Mutating a minibinder against a response regulatory domain

The target is a response regulatory domain-containing protein from Alphaproteobacteria.

Target sequence: MTLMPETIDHSGELSGKRIMLLEDEVLIAIDLAYAFEDAGAVAVTANSCDEALEEIEQGLPDAAVLDVNLGRGETCRPVAQKLRELGVPFFLHSGDFDRQGELINELGAKIIPKPTPAHRLVAAVVDLFDD

Starting binder sequence: SNARREIRELLLELIEKMMEIMEEMGDEEITKELKEVHKYVKNRPLSLSMMRFILRFLKEQAKSFSEEEKKEVRELIKILEKKLDEAEAAEAAQ

Backbone model:
């Protein structure tokens, strides 16, 4: 599409949106948070289910991107279930479809494979708010 | 703002101290992660939310330190927590 880097402020695409990012790897979480903040979002980052659930109690996100595997046997299941109960849309961010296929089918959410550039995750979330 | 710049400088100081500790412990993987986090903090604008997330990450890594090593970073962590609390409250009041 465009042949040139953007010099125009992109802050409006997710302006006013709170986007939860559940990711246990610090550098991935930082990269995602920057990309969402560049699109105007308030990025709410968490590196564990406990942190994510605590953040949800303090303020409902408009959407979430949930890393399926959080390490040490922890998955995003409790957070995904809570968000579903609350009617908050979310994507699953997964690099191991074969091992986690049963969990992914259970959660029934749209899947974004790892690795995916952060700007494409932003685009996917923007599409959630298009009518 | 002056508050965000001050917090950023304190975060860099904490990361640098922790890199020295992790290098002496021989934890090459965590040392490498700390170097990359340092690069992000040094070279990018940071929201208060991101600063809080980074501090949580650093506190988690510090749990593996000896009591002597924890003492080296304890006061800096307390100062950072206080300044983040103050900055967050100030932004919420706007």

Every structure and every change in binding described here is computed, not measured.

After R44V, does the binder hold the target more or less avidly? Less avidly, the prediction says. The binder's Arg44 sits in the loop between helices 2 and 3, resting against the target's Tyr34. With valine, no reliable bound arrangement emerges, perhaps because a short, branched side chain cannot replace arginine's reach or charge.

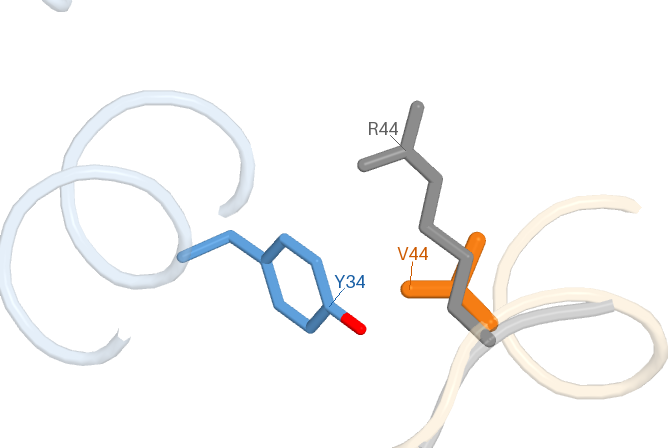
R44V beside the target's Tyr34, with the old side chain in gray, the new one in orange and target residues in blue. Here and below, any dashes link polar atoms that lie close in one sampled model; the discussion ignores those that don't recur across predictions.

Does L46Y strengthen binding? No, predicted binding stays about the same. Leucine at this loop position only grazes the target's Tyr34, and so does tyrosine, so the larger ring seems to add little. The starting design remains the incumbent, the best so far.

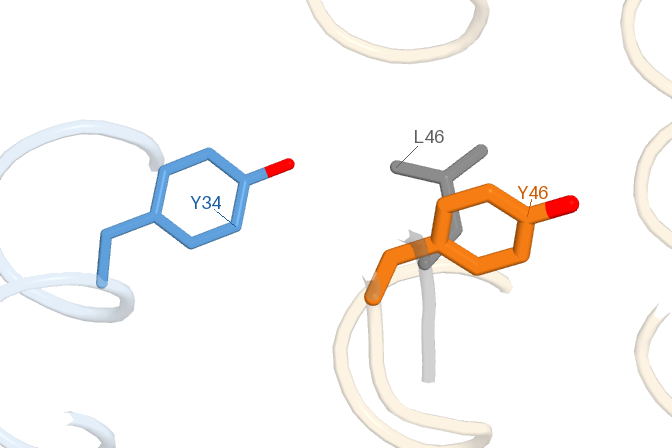
L46Y with the target's Tyr34.

Does I54T improve or worsen binding? It is predicted to worsen it. Ile54, on the binder's helix 3, lies against the target's Ile30. The smaller, more polar threonine keeps no lasting contact, which suggests that this spot needs hydrophobic bulk.

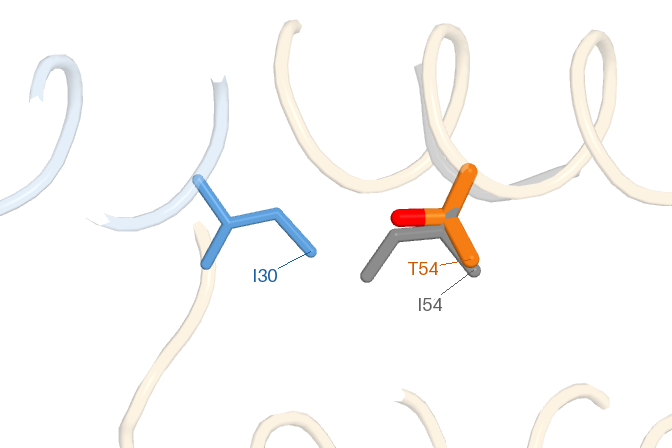
I54T with the target's Ile30.

Is V37A/R44K/I54L good or bad for binding? Bad, by prediction. In the incumbent, Val37 on helix 2 touches the target's Val26, while the binder's Arg44 and Ile54 meet the target's Tyr34 and Ile30. Each swap looks mild, yet together they leave no convincing complex, and the blame cannot be assigned to any one.

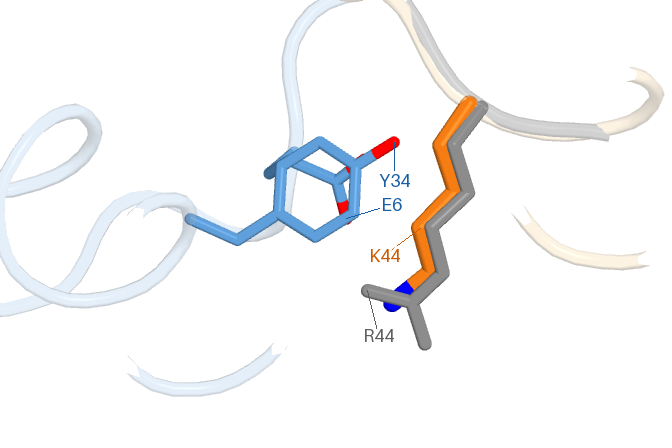
R44K with the target's Glu6 and Tyr34.

What does M50S do to binding? Predicted binding becomes weaker. Met50, on the binder's helix 3, nestles among the target's Ile30, Ala33 and Tyr34. With serine the binder finds no dependable placement, probably because a small hydroxyl side chain leaves that greasy patch uncovered.

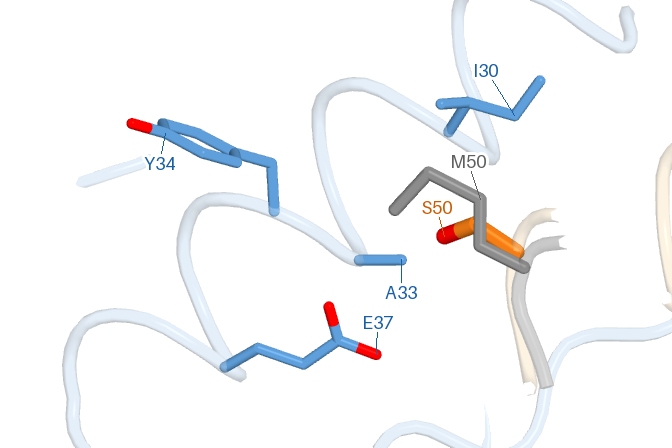
M50S with the target's Ile30, Ala33, Tyr34 and Glu37.

With F53V, is the target bound more or less avidly? Less avidly, the model suggests. The binder's Phe53 reaches from helix 3 across the target's Val26, Ala29, Thr45, Ala46 and Asn47. Valine leaves the docking uncertain, so in this setting the ring's broad coverage appears to matter.

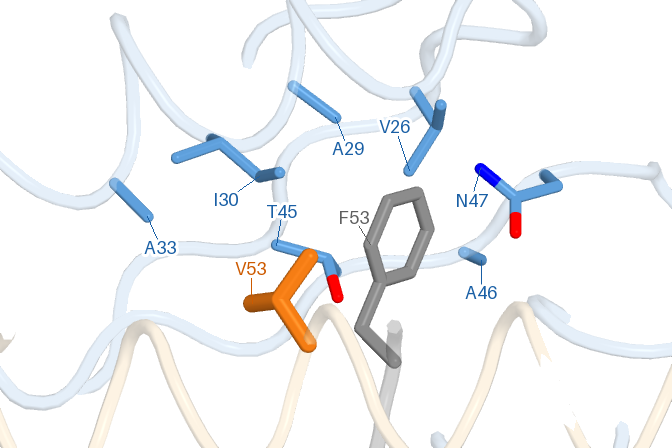
F53V with the target's Val26, Ala29, Ile30, Ala33, Thr45, Ala46 and Asn47.

Does S47K strengthen binding? No, binding is predicted to weaken. Ser47, in the binder's loop, hydrogen bonds to the target's Glu37. Lysine might seem a natural partner for that acid, but the variant yields no trustworthy complex. A long side chain may simply fit poorly here.

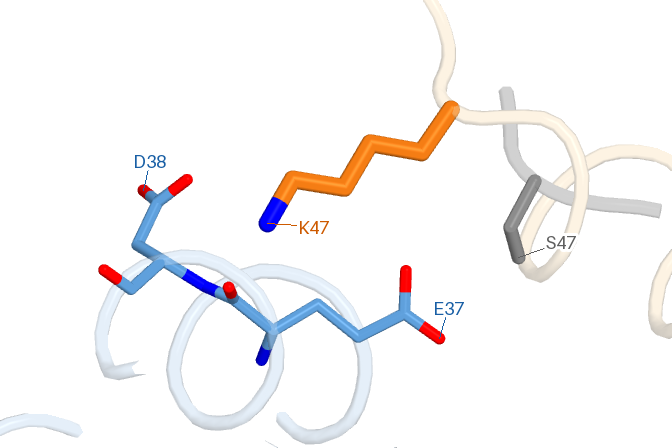
S47K with the target's Glu37 and Asp38.

Does E36Q improve or worsen binding? It worsens it in the calculation, and the starting design stays the incumbent. Glu36, on the binder's helix 2, leans on the target's Leu27, and glutamine does the same. The charge is gone, but the contacts do not explain the loss.

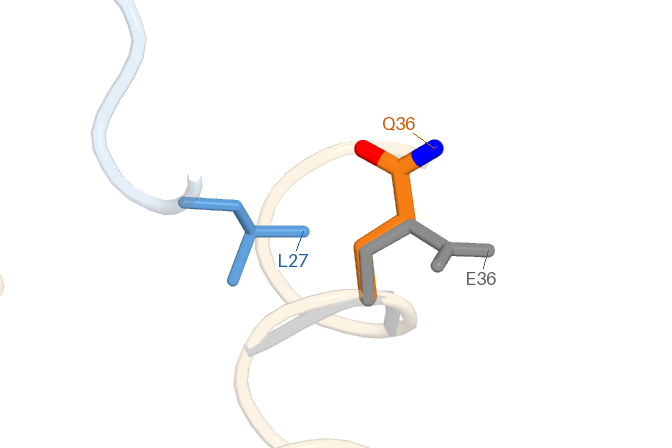
E36Q with the target's Leu27, the old binder overlaid on the new pose.

Is M50L good or bad for binding? Good, by prediction, and this variant becomes the incumbent. Leucine touches the same target residues as methionine: Ile30, Ala33 and Tyr34. Given the result with serine, the site seems to want a sizeable hydrophobic group, and the less flexible leucine may fill it more neatly.

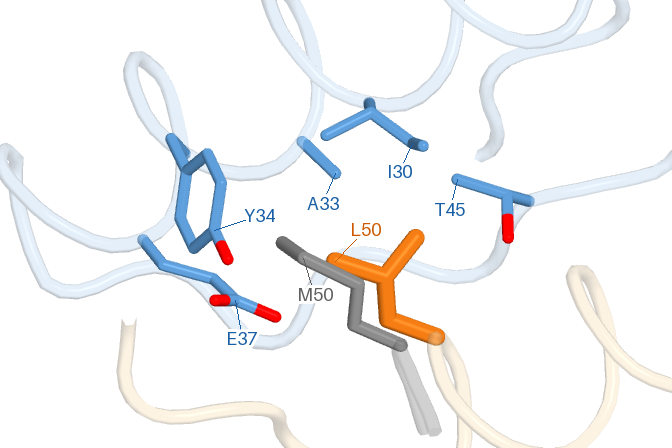
M50L with the target's Ile30, Ala33, Tyr34, Glu37 and Thr45.

What consequence does S47R have? Predicted binding becomes much weaker. Arginine trades serine's hydrogen bond to the target's Glu37 for a salt bridge. Meanwhile the binder's Glu36 leaves the target's Leu27, and the binder's Tyr40 loses a hydrogen bond to the target's Asp31. As with lysine, a long basic residue here may disturb the wider fit.

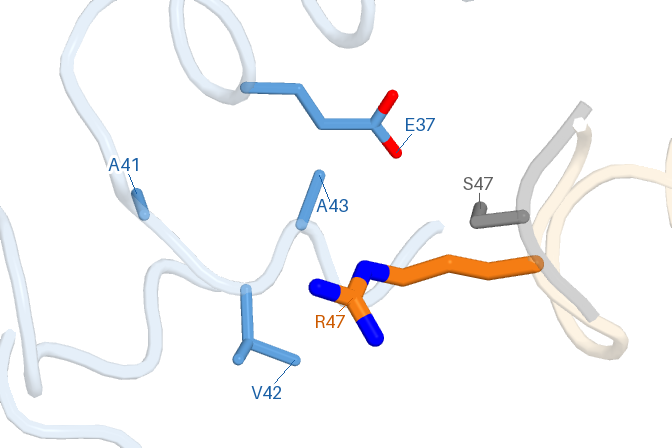
S47R with the target's Glu37, Ala41, Val42 and Ala43.

After P45L, does the binder bind more or less avidly? Apparently neither, as predicted binding looks unchanged, so the mutation is not kept. The backbone of the binder's loop residue Pro45 hydrogen bonds to the target's Tyr34, whereas leucine makes no stable contact. The backbone of the binder's Tyr40 takes over that bond, and its Arg44 gains salt bridges to the target's Glu37 and Asp38. On helix 3, Ser49 and Arg56 lose their links to the target's Ala43 and Glu55. Gains and losses may cancel.

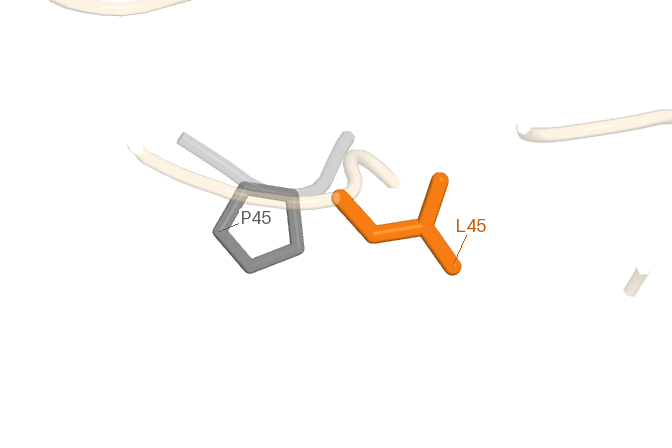
P45L, with no target residue near enough to be drawn.

Does F57S strengthen binding? No, computed binding gets weaker. Phe57, on the binder's helix 3, touches the target's Val26. Serine does too, but probably cannot match the ring's hydrophobic surface. The binder's Val37 also shifts from the target's Val26 to Leu27 and Ile30, and its Pro45 loses the bond to the target's Tyr34.

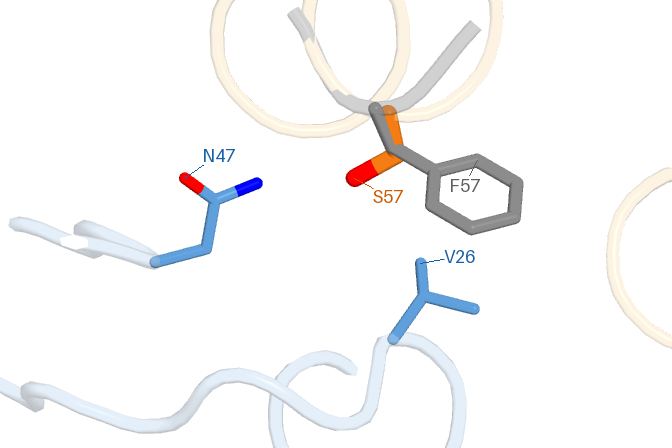
F57S with the target's Val26 and Asn47.

Does Y40K improve or worsen binding? It is predicted to improve it greatly, and joins M50L in the incumbent. Tyr40, on the binder's helix 2, lies against the target's Leu27, Ile30 and Tyr34 and hydrogen bonds to Asp31. Lysine keeps the Leu27 and Ile30 contacts, forms a salt bridge with Asp31 and bonds to Tyr34 through its backbone. It plausibly suits the site because its hydrocarbon stem covers greasy residues while its charged tip reaches the acid.

Elsewhere, the binder's Val37 picks up the target's Leu27, and its Arg44 pairs with the target's Glu37 and Asp38. The binder's Pro45, Ser49 and Arg56 give up their earlier polar links. Much the same rearrangement comes with the neutral P45L, which points to the lysine itself as the likely source of the gain.

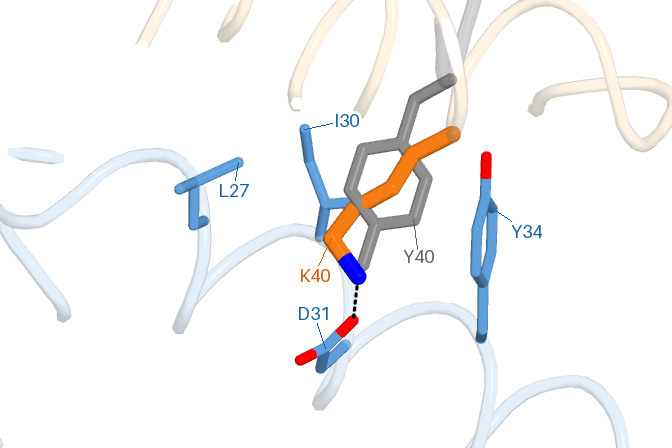
Y40K with the target's Leu27, Ile30, Asp31 and Tyr34.

Is S49T/F53V/R56N good or bad for binding? Good, the model says, and all three helix 3 mutations enter the incumbent. The binder's Ser49 by now hydrogen bonds to Thr45 on a target strand. Threonine keeps that bonding and adds close contact with the target's Thr45 and Glu55. Valine at 53 retains the target's Thr45, Ala46 and Asn47 but lets go of Val26 and Ala29. Asparagine at 56 replaces a salt bridge to the target's Glu51 with hydrogen bonds to Asn47 and Glu51.

The backbone of the binder's Leu50 also bonds to the target's Thr45, and its Val41 meets the target's Ile30, although its Glu33 and Val37 lose contact with the target's Val26. Smaller side chains may let helix 3 settle against the strand. No single mutation can take the credit, and since F53V alone hurt the starting design, its effect seems to depend on context.

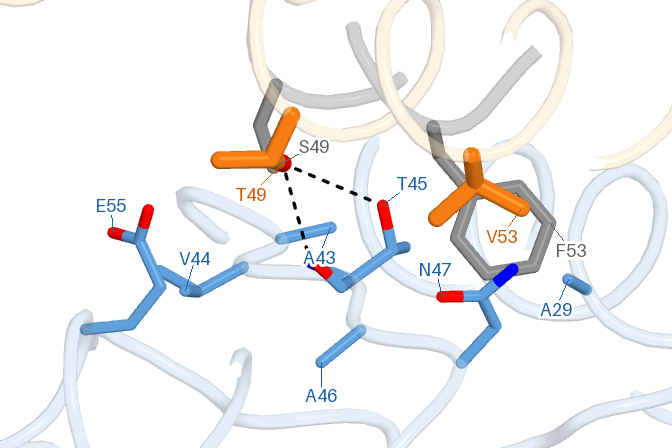
F53V and S49T with the target's Ala29, Ala43, Val44, Thr45, Ala46, Asn47 and Glu55.

What consequence does V37T have? Essentially none for predicted binding, and the incumbent stands. The binder's Val37 sits against the target's Leu27 and Ile30, while threonine only brushes these and Val26. The binder's Val41 leaves Ile30 as its Glu33 gains Leu27, so helix 2 may be accommodating the similarly shaped residue by trading contacts.

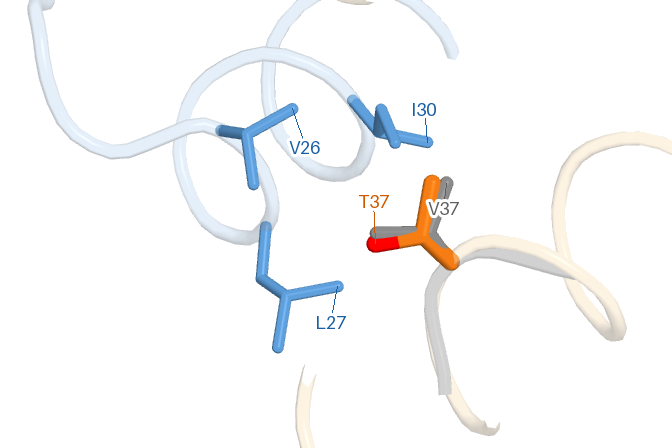
V37T with the target's Val26, Leu27 and Ile30.

After F57L, does the binder bind more or less avidly? Far less avidly, by prediction, so the mutation is dropped. Leucine keeps phenylalanine's contact with the target's Val26 and adds Ala29 and Ile30. However, the binder's Val41 leaves the target's Ile30, its Arg44 loses bonds to the target's Tyr34 and Glu37, and its Glu60 comes near the like-charged target Glu51. Taken with the serine result, this suggests that the ring helps seat the whole binder.

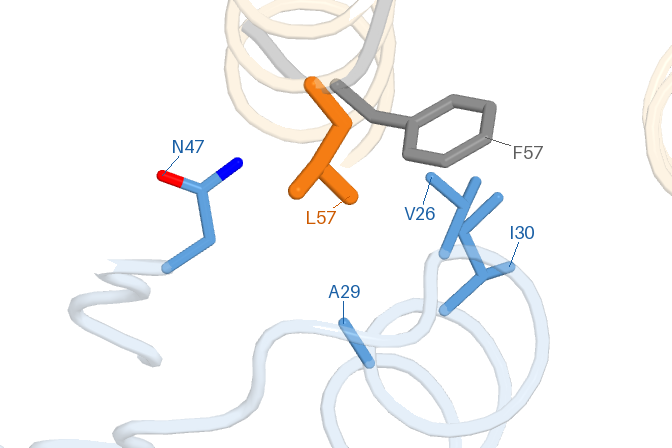
F57L with the target's Val26, Ala29, Ile30 and Asn47, the old binder overlaid on the new pose.

The best design overall carries Y40K/S49T/M50L/F53V/R56N. It is predicted to bind far better than the start, with a confidently modelled interface.

Final binder sequence: SNARREIRELLLELIEKMMEIMEEMGDEEITKELKEVHKKVKNRPLSLTLMRVILNFLKEQAKSFSEEEKKEVRELIKILEKKLDEAEAAEAAQ

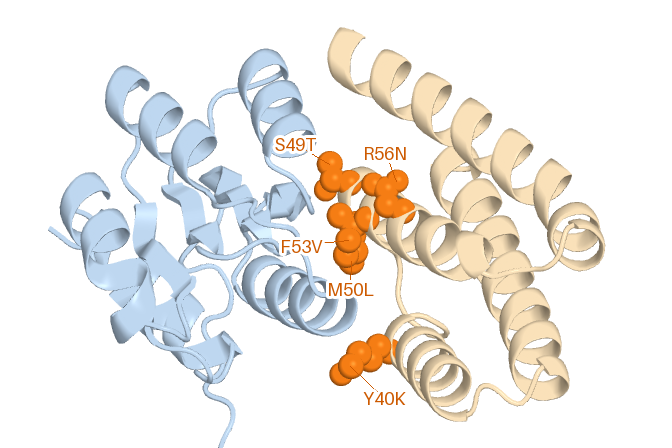
The whole final complex, with the target in pale blue, the binder in pale orange and side chains that differ from the start as orange spheres.

The predictions favor a binder that covers the target's hydrophobic helix face, from Val26 and Leu27 through Ile30 to Ala33 and Tyr34, with leucine at binder position 50, isoleucine at 54 and phenylalanine at 57. They favor long basic residues at 40 and 44, with lysine reaching the target's Asp31 and arginine its Glu37 and Asp38. Toward the target's Thr45, Asn47 and Glu51, they favor the binder's compact Thr49, Val53 and Asn56 as a set.

Binder positions 37, 45 and 46 tolerate the single swaps tried, while glutamate does better than glutamine at 36. The changes to avoid, by these predictions, are small polar residues at 50, 54 or 57, leucine at 57, valine at 44, valine alone at 53 in the starting design, and lysine or arginine at 47, however inviting the nearby acid looks.